The starting design was an 85-residue minibinder modelled against an NADPH-dependent carbonyl reductase from Protostomia.

Target sequence: MTRIAVVTGGNKGIGFCIVKQLCQKFNGIVYLTARNTNLGQAAVTELEKLGLKPHFHQLDVSDDDSVNVFKEYLSKTYNRLDILINNAAIAFKMDATDPFGIQAEETLKINYFGLKKVCNALYPLLKPHARVVHLSSGAGHLSKIPGASLRAKLSDPDLTEEDLDKLMNDFISSAKAGTHVEAGWPQSAYSVSKVGVSTLTRIHQKLFDKDAREDLVVNSVHPGFVDTDMTSHGRSSAFSRYRASMMTPDRGAQAPVYLALLPPNTDIKGKYIWSDNTVVDWLAESTPPL

Starting binder sequence: SKEREILKEIRRAMKRVYKGLLFVEDLHKEGIISDKELKEANKELIKIFMKLEKLYFKIDEASGIYQPSAALYDLVDDKDNKVYI

In silico complex, binder last:
Amino acid sequence: MTRIAVVTGGNKGIGFCIVKQLCQKFNGIVYLTARNTNLGQAAVTELEKLGLKPHFHQLDVSDDDSVNVFKEYLSKTYNRLDILINNAAIAFKMDATDPFGIQAEETLKINYFGLKKVCNALYPLLKPHARVVHLSSGAGHLSKIPGASLRAKLSDPDLTEEDLDKLMNDFISSAKAGTHVEAGWPQSAYSVSKVGVSTLTRIHQKLFDKDAREDLVVNSVHPGFVDTDMTSHGRSSAFSRYRASMMTPDRGAQAPVYLALLPPNTDIKGKYIWSDNTVVDWLAESTPPL
Amino acid sequence: SKEREILKEIRRAMKRVYKGLLFVEDLHKEGIISDKELKEANKELIKIFMKLEKLYFKIDEASGIYQPSAALYDLVDDKDNKVYI
Repeated sequence: MTRIAVVTGGNKGIGFCIVKQLCQKFNGIVYLTARNTNLGQAAVTELEKLGLKPHFHQLDVSDDDSVNVFKEYLSKTYNRLDILINNAAIAFKMDATDPFGIQAEETLKINYFGLKKVCNALYPLLKPHARVVHLSSGAGHLSKIPGASLRAKLSDPDLTEEDLDKLMNDFISSAKAGTHVEAGWPQSAYSVSKVGVSTLTRIHQKLFDKDAREDLVVNSVHPGFVDTDMTSHGRSSAFSRYRASMMTPDRGAQAPVYLALLPPNTDIKGKYIWSDNTVVDWLAESTPPL
Repeated sequence: SKEREILKEIRRAMKRVYKGLLFVEDLHKEGIISDKELKEANKELIKIFMKLEKLYFKIDEASGIYQPSAALYDLVDDKDNKVYI
């Protein structure tokens, strides 16, 4: 049976390098997915120049119709999924002028709700020993939530996906009202979205542990502090040499790929993983150095 | 917030220094400055960038904004308000 791997947001940055490394290491078909068909096809062409053979499918994680089309495609074509890497995400630039409430809503729509939409659609296709990886962030650690009451809710072992959705929507509402900091949320919509992803990972693993399909694993990962645009025209050679000491997208793909290829019956499940493959205590008072 | 405005200004300065790196490379390609002058200009501009970067991360950490690298280091594209990671 040919195994199937899917990477969301695979046309650039870490997602592109995850697809590349999976094509090199995974015995099966690797799907590069992207919201923009032209950019996704261009990314496939680049990988084909390296002798690799990823497949492409359009996928906009925020679009119900796009997700359903992809779900039906995978169901009819393969009726299986063995690796799901949820990498697609957005971040607003510091100089963005959009009202913070709008930034919060759009960020959560992609990074949290979009990720959930893909999971809800594709989890029925998972086969025994499937590996799910959510790209989180160092900003996705529980300690990034200032409010102790919110941290207690997010860490509650009985928290449901519905409870978490309410918390994420409460953040958006408070951000639109300008009261989110008073409510105990950080000033970062990106951080809230990644904390949501890390929380969801814990919830999903508990469901997987009860699932009839054996050895289903989901983990979240901080890929490191990564330079995501290596192809920019006009890029300074001096700046590129300076940046050589920073984590490259190819190195940022290492931990996600490691998690995607974990052996049968791994104990690394429902965990929060650092860029060096170590398990980080998500409940600790602080993170390791970024 | 005040912290966001400070970070916005620091990032704006980082973008200007980066554009300076591109500019000195163009001057060198056009024969206006020597290899030695290019090397010295690059060295000084990178030093300035490093200082701005260090200040940015210090304020970012203290304020809990936690800007991801993809958004911070998008130094060329002035038209989009967000990045797709």

The binder's two long helices lay against the target helix carrying Phe239 and Tyr242, and the first also crossed the loop at Met94 and Asp95. Its tail passed target Phe225 and ended in a strand paired with target Ala89 to Ala91. Structures and outcomes alike were computed, with no affinity measurements behind them.

## Design 1

The binder with R11Y, L22V and I65A was a stronger predicted hit than the start. Binder Arg11 had paired with target Asp95 but sat near the like-charged Lys93. Tyrosine lay against both and Met94, plausibly relieving repulsion while covering more surface. Val22 kept contact with target Arg235, and Ala65 a backbone hydrogen bond to Ser188. All three changes were carried forward.

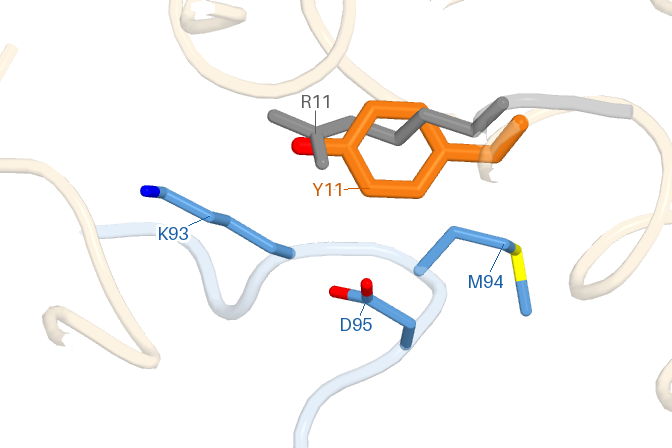
R11Y beside target Lys93, Met94 and Asp95, with the old side chain gray, the new one orange and target residues blue. Here and below, any dashes link polar atoms that lie close in one sampled model; the text counts only contacts that most of the models share.

## Design 2

Upon L7I, Y11T and Y66H, the complex was predicted to form far less readily than with the best design so far. Ile7 still met target Met94, but Thr11 lost Lys93 and Asp95, and His66 lost Ser188 and Ser191. Shrinking both tyrosines probably left too much surface uncovered.

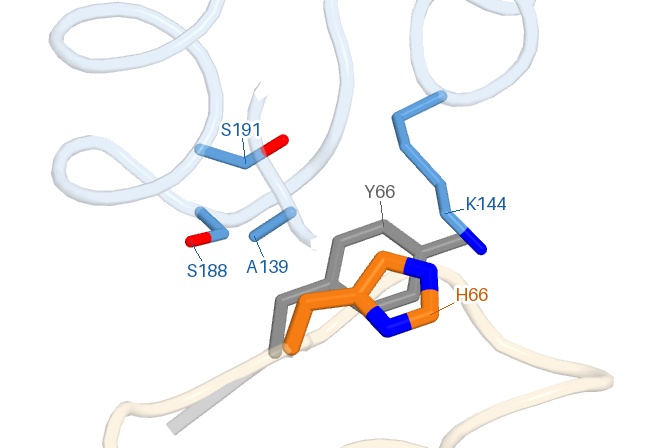
Y66H with target Ala139, Lys144, Ser188 and Ser191.

## Design 3

In simulations, the S1Q, E53Q, A70I and Y84P variant bound far less favorably than the best design so far. It could not be placed reliably, so explanations are tentative. Binder Tyr84 had hydrogen-bonded to target Lys12 and Arg35. Proline lacks both its side chain and its backbone NH, and generally suits strands poorly.

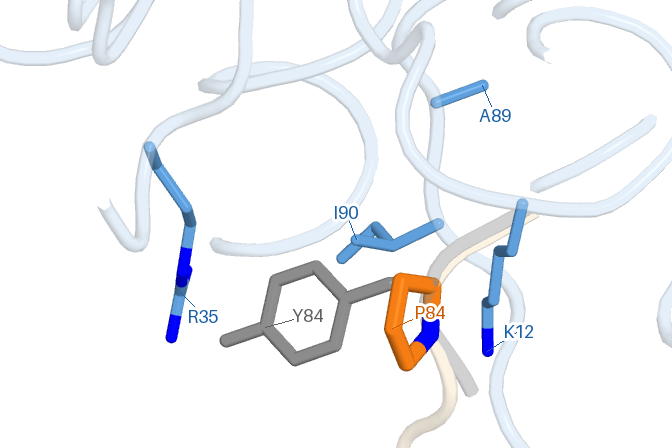
Y84P with target Lys12, Arg35, Ala89 and Ile90.

## Design 4

With K8E, P68A and D80F, the binder was a much weaker predicted hit. Glu8 left target Asp95 for Met94, perhaps avoiding a like charge. Binder Pro68 had touched target Ala91 and Tyr190, whereas alanine reached only Tyr190 and may have loosened the loop. Phe80 retained the backbone bond to Lys93.

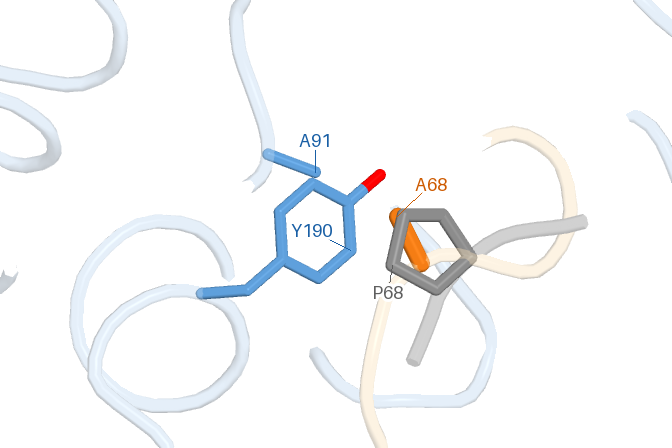
P68A with target Ala91 and Tyr190.

## Design 5

After N42I, F49L and Y73E, the modelled complex formed far less readily. The binder shifted: Ile42 moved from target Ala238 to Arg241, Leu49 lost Phe239, and Glu73 traded Phe225 and Arg243 for Phe239. Removing two rings from this largely aromatic patch was a likely cause.

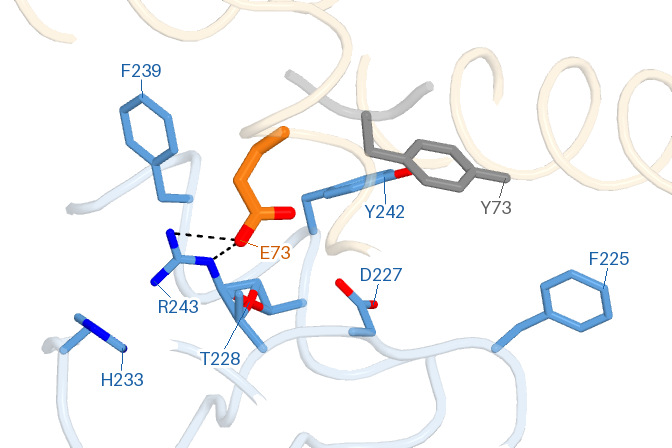
Y73E amid target residues including Phe225, Phe239, Tyr242 and Arg243.

## Design 6

The L75F, V76D, D77N and N81D variant was computed to bind more favorably than the best design so far. In this binder loop, Phe75 set a ring against target Phe239, Asp76 gained a hydrogen bond to the Arg235 backbone, and Asn77 kept its bond to Lys93. Asp81 exchanged a bond to target Asp98 for bonds to Thr97. These gains apparently outweighed its closeness to Asp95, and all four changes were kept.

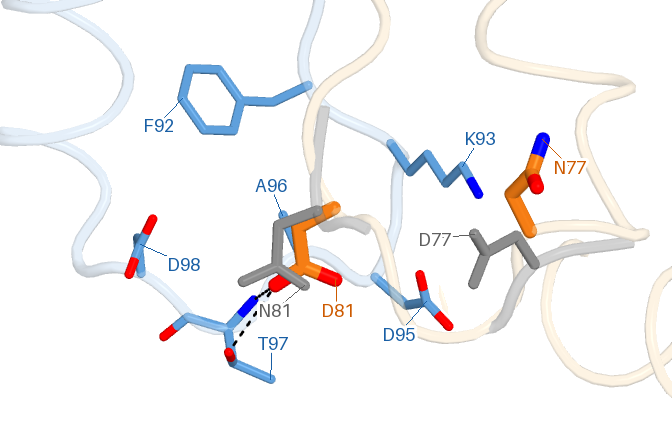
N81D and D77N beside target Phe92, Lys93 and Asp95 to Asp98.

## Design 7

The binder with S1Q, V22W, A65H and V83M was predicted to be a far weaker hit than the new best design. Gln1 lost a hydrogen bond to target Gln187, while His65 gained one there but gave up Ser188. Trp22 and Met83 kept their predecessors' partners, yet neighboring Glu25 and Tyr84 lost bonds to target Ser237 and Arg35, possibly through crowding.

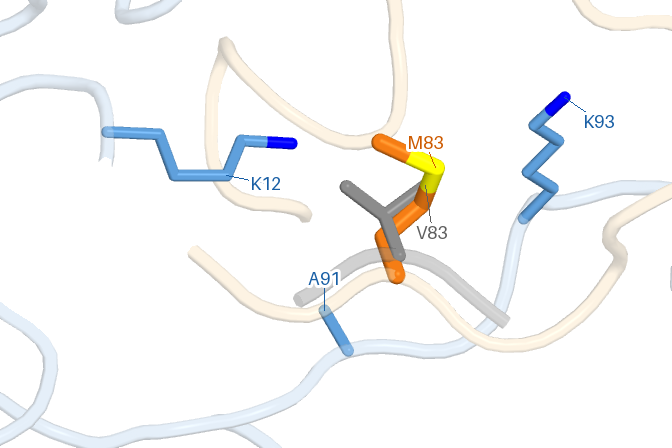
V83M with target Lys12, Ala91 and Lys93.

## Design 8

Upon Y11F, Q67N, V83F and Y84E, predicted complex formation fell sharply. Phe11 preserved its contacts, but the shorter Asn67 no longer hydrogen-bonded to the target's Phe92 backbone. Phe83 lost Lys93, and Glu84 gave up Ile90 while forming a salt bridge with Arg35. That charge pair apparently could not offset the losses.

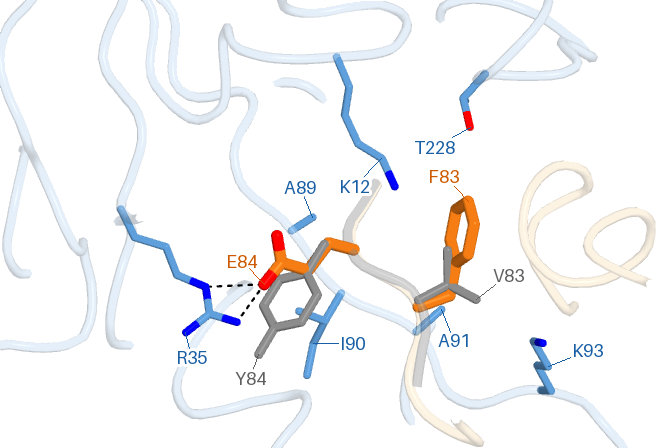
Y84E and V83F near target Lys12, Arg35, Ala89 to Ala91 and Lys93.

## Design 9

In simulations, the E53Y, A65M, A70V and K82F variant bound much less favorably. Phe82 lay against target Ile90 and Phe92 as lysine had, but could not pair with Glu106. Tyr53 lost the hydrogen bond to target Tyr242, Met65 lost that to Ser188, and Val70 left Thr228. Nonpolar bulk seemed a poor replacement for well-placed polar groups.

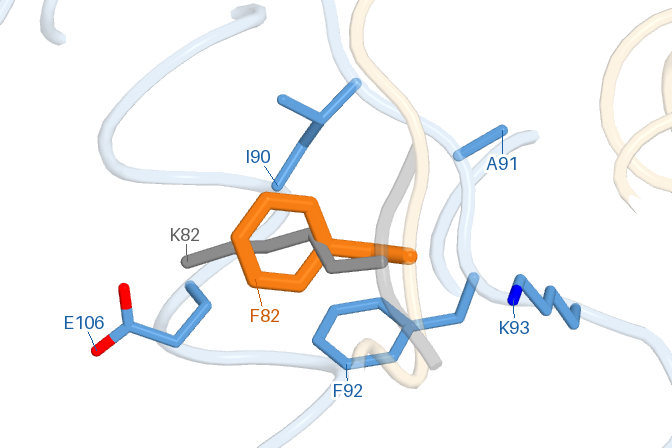
K82F with target Ile90 to Lys93 and Glu106.

## Design 10

With Y18F, A65D, S69Y and V83I, the predicted hit was comparable to the best design so far. Phe18 and Asp65 lost hydrogen bonds to target Arg235 and Ser188, and Ile83 kept the strand pairing. Tyr69 traded a bond to Val226 for broader contact from Phe225 to Asp227, while binder Asp78 gained a salt bridge to Arg235. Gains and losses may have cancelled, and the changes were not kept.

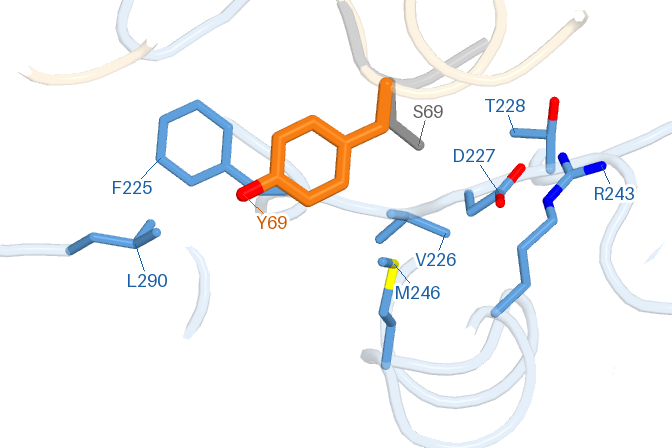
S69Y with target residues including Phe225 to Thr228, Arg243 and Met246.

## Design 11

Following V22W, A65N and F75W, the complex was expected to form less readily. Trp22 stayed against target Arg235, and Asn65 added contact with Met94. Trp75, however, only grazed Phe239, suggesting that the larger ring fitted less well than phenylalanine.

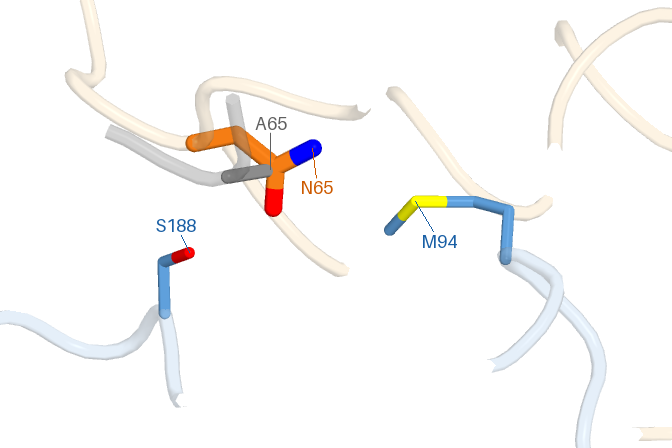
A65N with target Met94 and Ser188.

## Design 12

The L21Y, E25P, E53G and Y73Q variant bound far less favorably in the model. Tyr21 still met target Phe239, but Pro25 and Gly53 lost hydrogen bonds to Ser237 and Tyr242, and both residues tend to destabilize helices. Gln73 bonded to the Val226 backbone but abandoned Phe225 and Arg243.

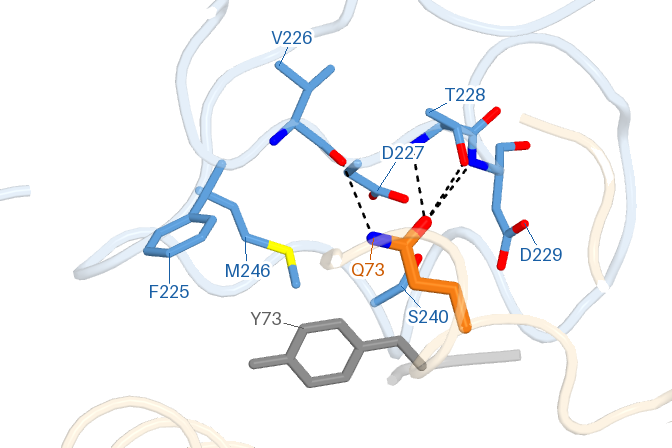
Y73Q with target Phe225 to Asp229, Ser240 and Met246.

## Design 13

The binder with R4E, E53K, Y56H and Y84F was a far weaker predicted hit. Glu4 lost the hydrogen bond to target Gln187, and Lys53 that to Tyr242. Phe84 kept its packing but had no hydroxyl to offer Arg35. Closer contact between His56 and target Met94 apparently did not compensate.

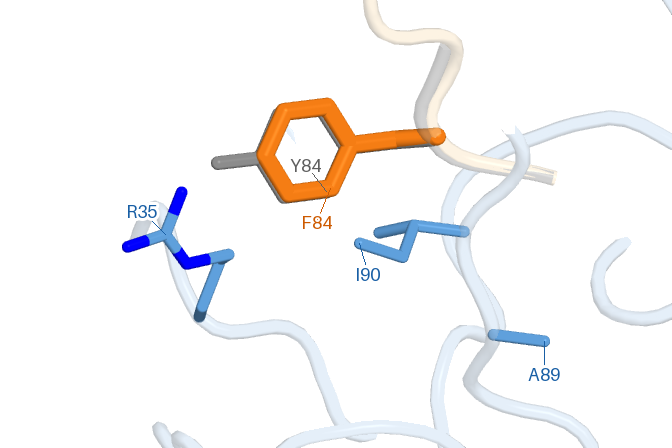
Y84F with target Arg35, Ala89 and Ile90.

## Design 14

Upon I10L, D60M, A70E and D80E, the complex was predicted to form more readily. Leu10 and Met60 made no lasting target contact, while Glu70 and Glu80 kept the existing ones with Thr228 and Lys93. Elsewhere, target Lys144 gained a salt bridge from binder Glu61 and a hydrogen bond from Tyr66. The changed residues' own contacts did not explain the gain. All four changes were carried forward.

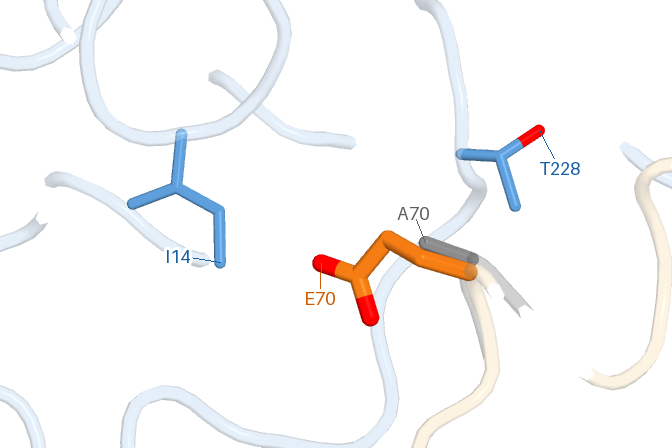
A70E with target Ile14 and Thr228.

## Design 15

In simulations, the L21F, V22L and D81F variant bound far less favorably than the updated best design. Phe21 and Leu22 kept target Phe239 and Arg235 as partners. Phe81 retained the backbone pairing with Lys93 but lost Ala96 and the hydrogen bonds to Thr97, suggesting that this loop preferred a small polar partner.

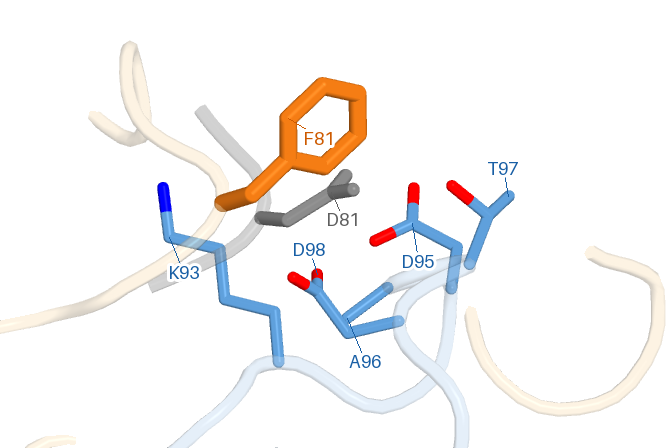
D81F with target Lys93 and Asp95 to Asp98.

## Design 16

With V22E, I46W, F57Y and E80K, the binder was a weaker predicted hit. Glu22 formed a salt bridge with target Arg235, and Trp46, Tyr57 and Lys80 kept their predecessors' contacts. Binder Tyr18 and Glu25, however, lost contacts at target Ser236 and Ser237, hinting that the helix sat less snugly.

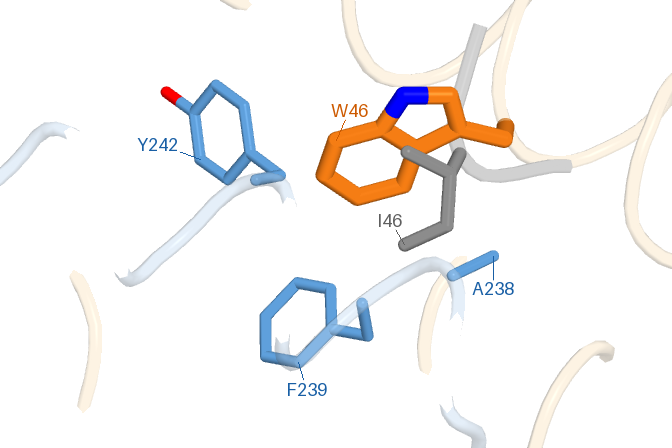
I46W with target Ala238, Phe239 and Tyr242.

## What the target wants

Design 14 was the best overall, with a confidently modelled interface and predicted binding far better than the start's.

Final binder sequence: SKEREILKELYRAMKRVYKGLVFVEDLHKEGIISDKELKEANKELIKIFMKLEKLYFKIMEASGAYQPSEALYDFDNDKEDKVYI

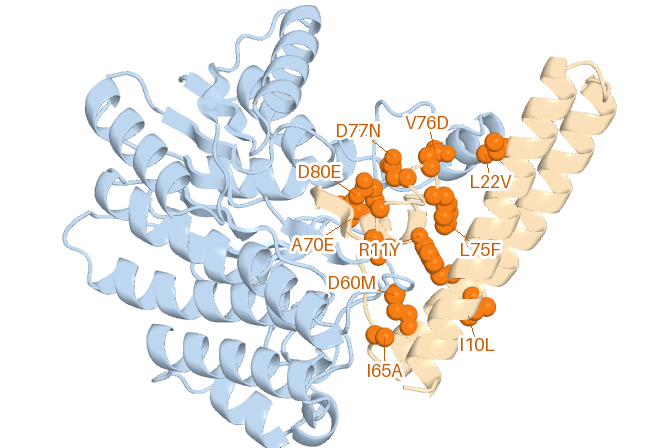
The final complex, with the target pale blue, the binder pale orange and side chains differing from the start as orange spheres.

Because changes came in groups, no single residue's contribution was established. The predictions favor nonpolar and aromatic cover for target Phe225, Phe239 and Tyr242, supplied by binder Leu21, Ile46, Phe49, Phe57, Tyr73 and Phe75. They also favor tyrosine at binder position 11 over the Met94 loop, at 66 against Lys144, and at 84 against Arg35 and Ile90.

Around these, the favored polar pairs, binder first, are Arg4 with Gln187, Glu25 with Ser237, Glu53 with Tyr242, Gln67 with the Phe92 backbone, Asp76 with the Arg235 backbone, Asp81 with Thr97, and Lys82 with Glu106. The terminal strand should stay paired with target Ala89 to Ala91, with valine or isoleucine at binder position 83.

The predictions argue against replacing binder Glu53, Tyr73 or Tyr84, shrinking the interface rings, or putting proline or glycine into helices or the strand. Added bulk and new salt bridges were unreliable substitutes for existing packing and hydrogen bonds.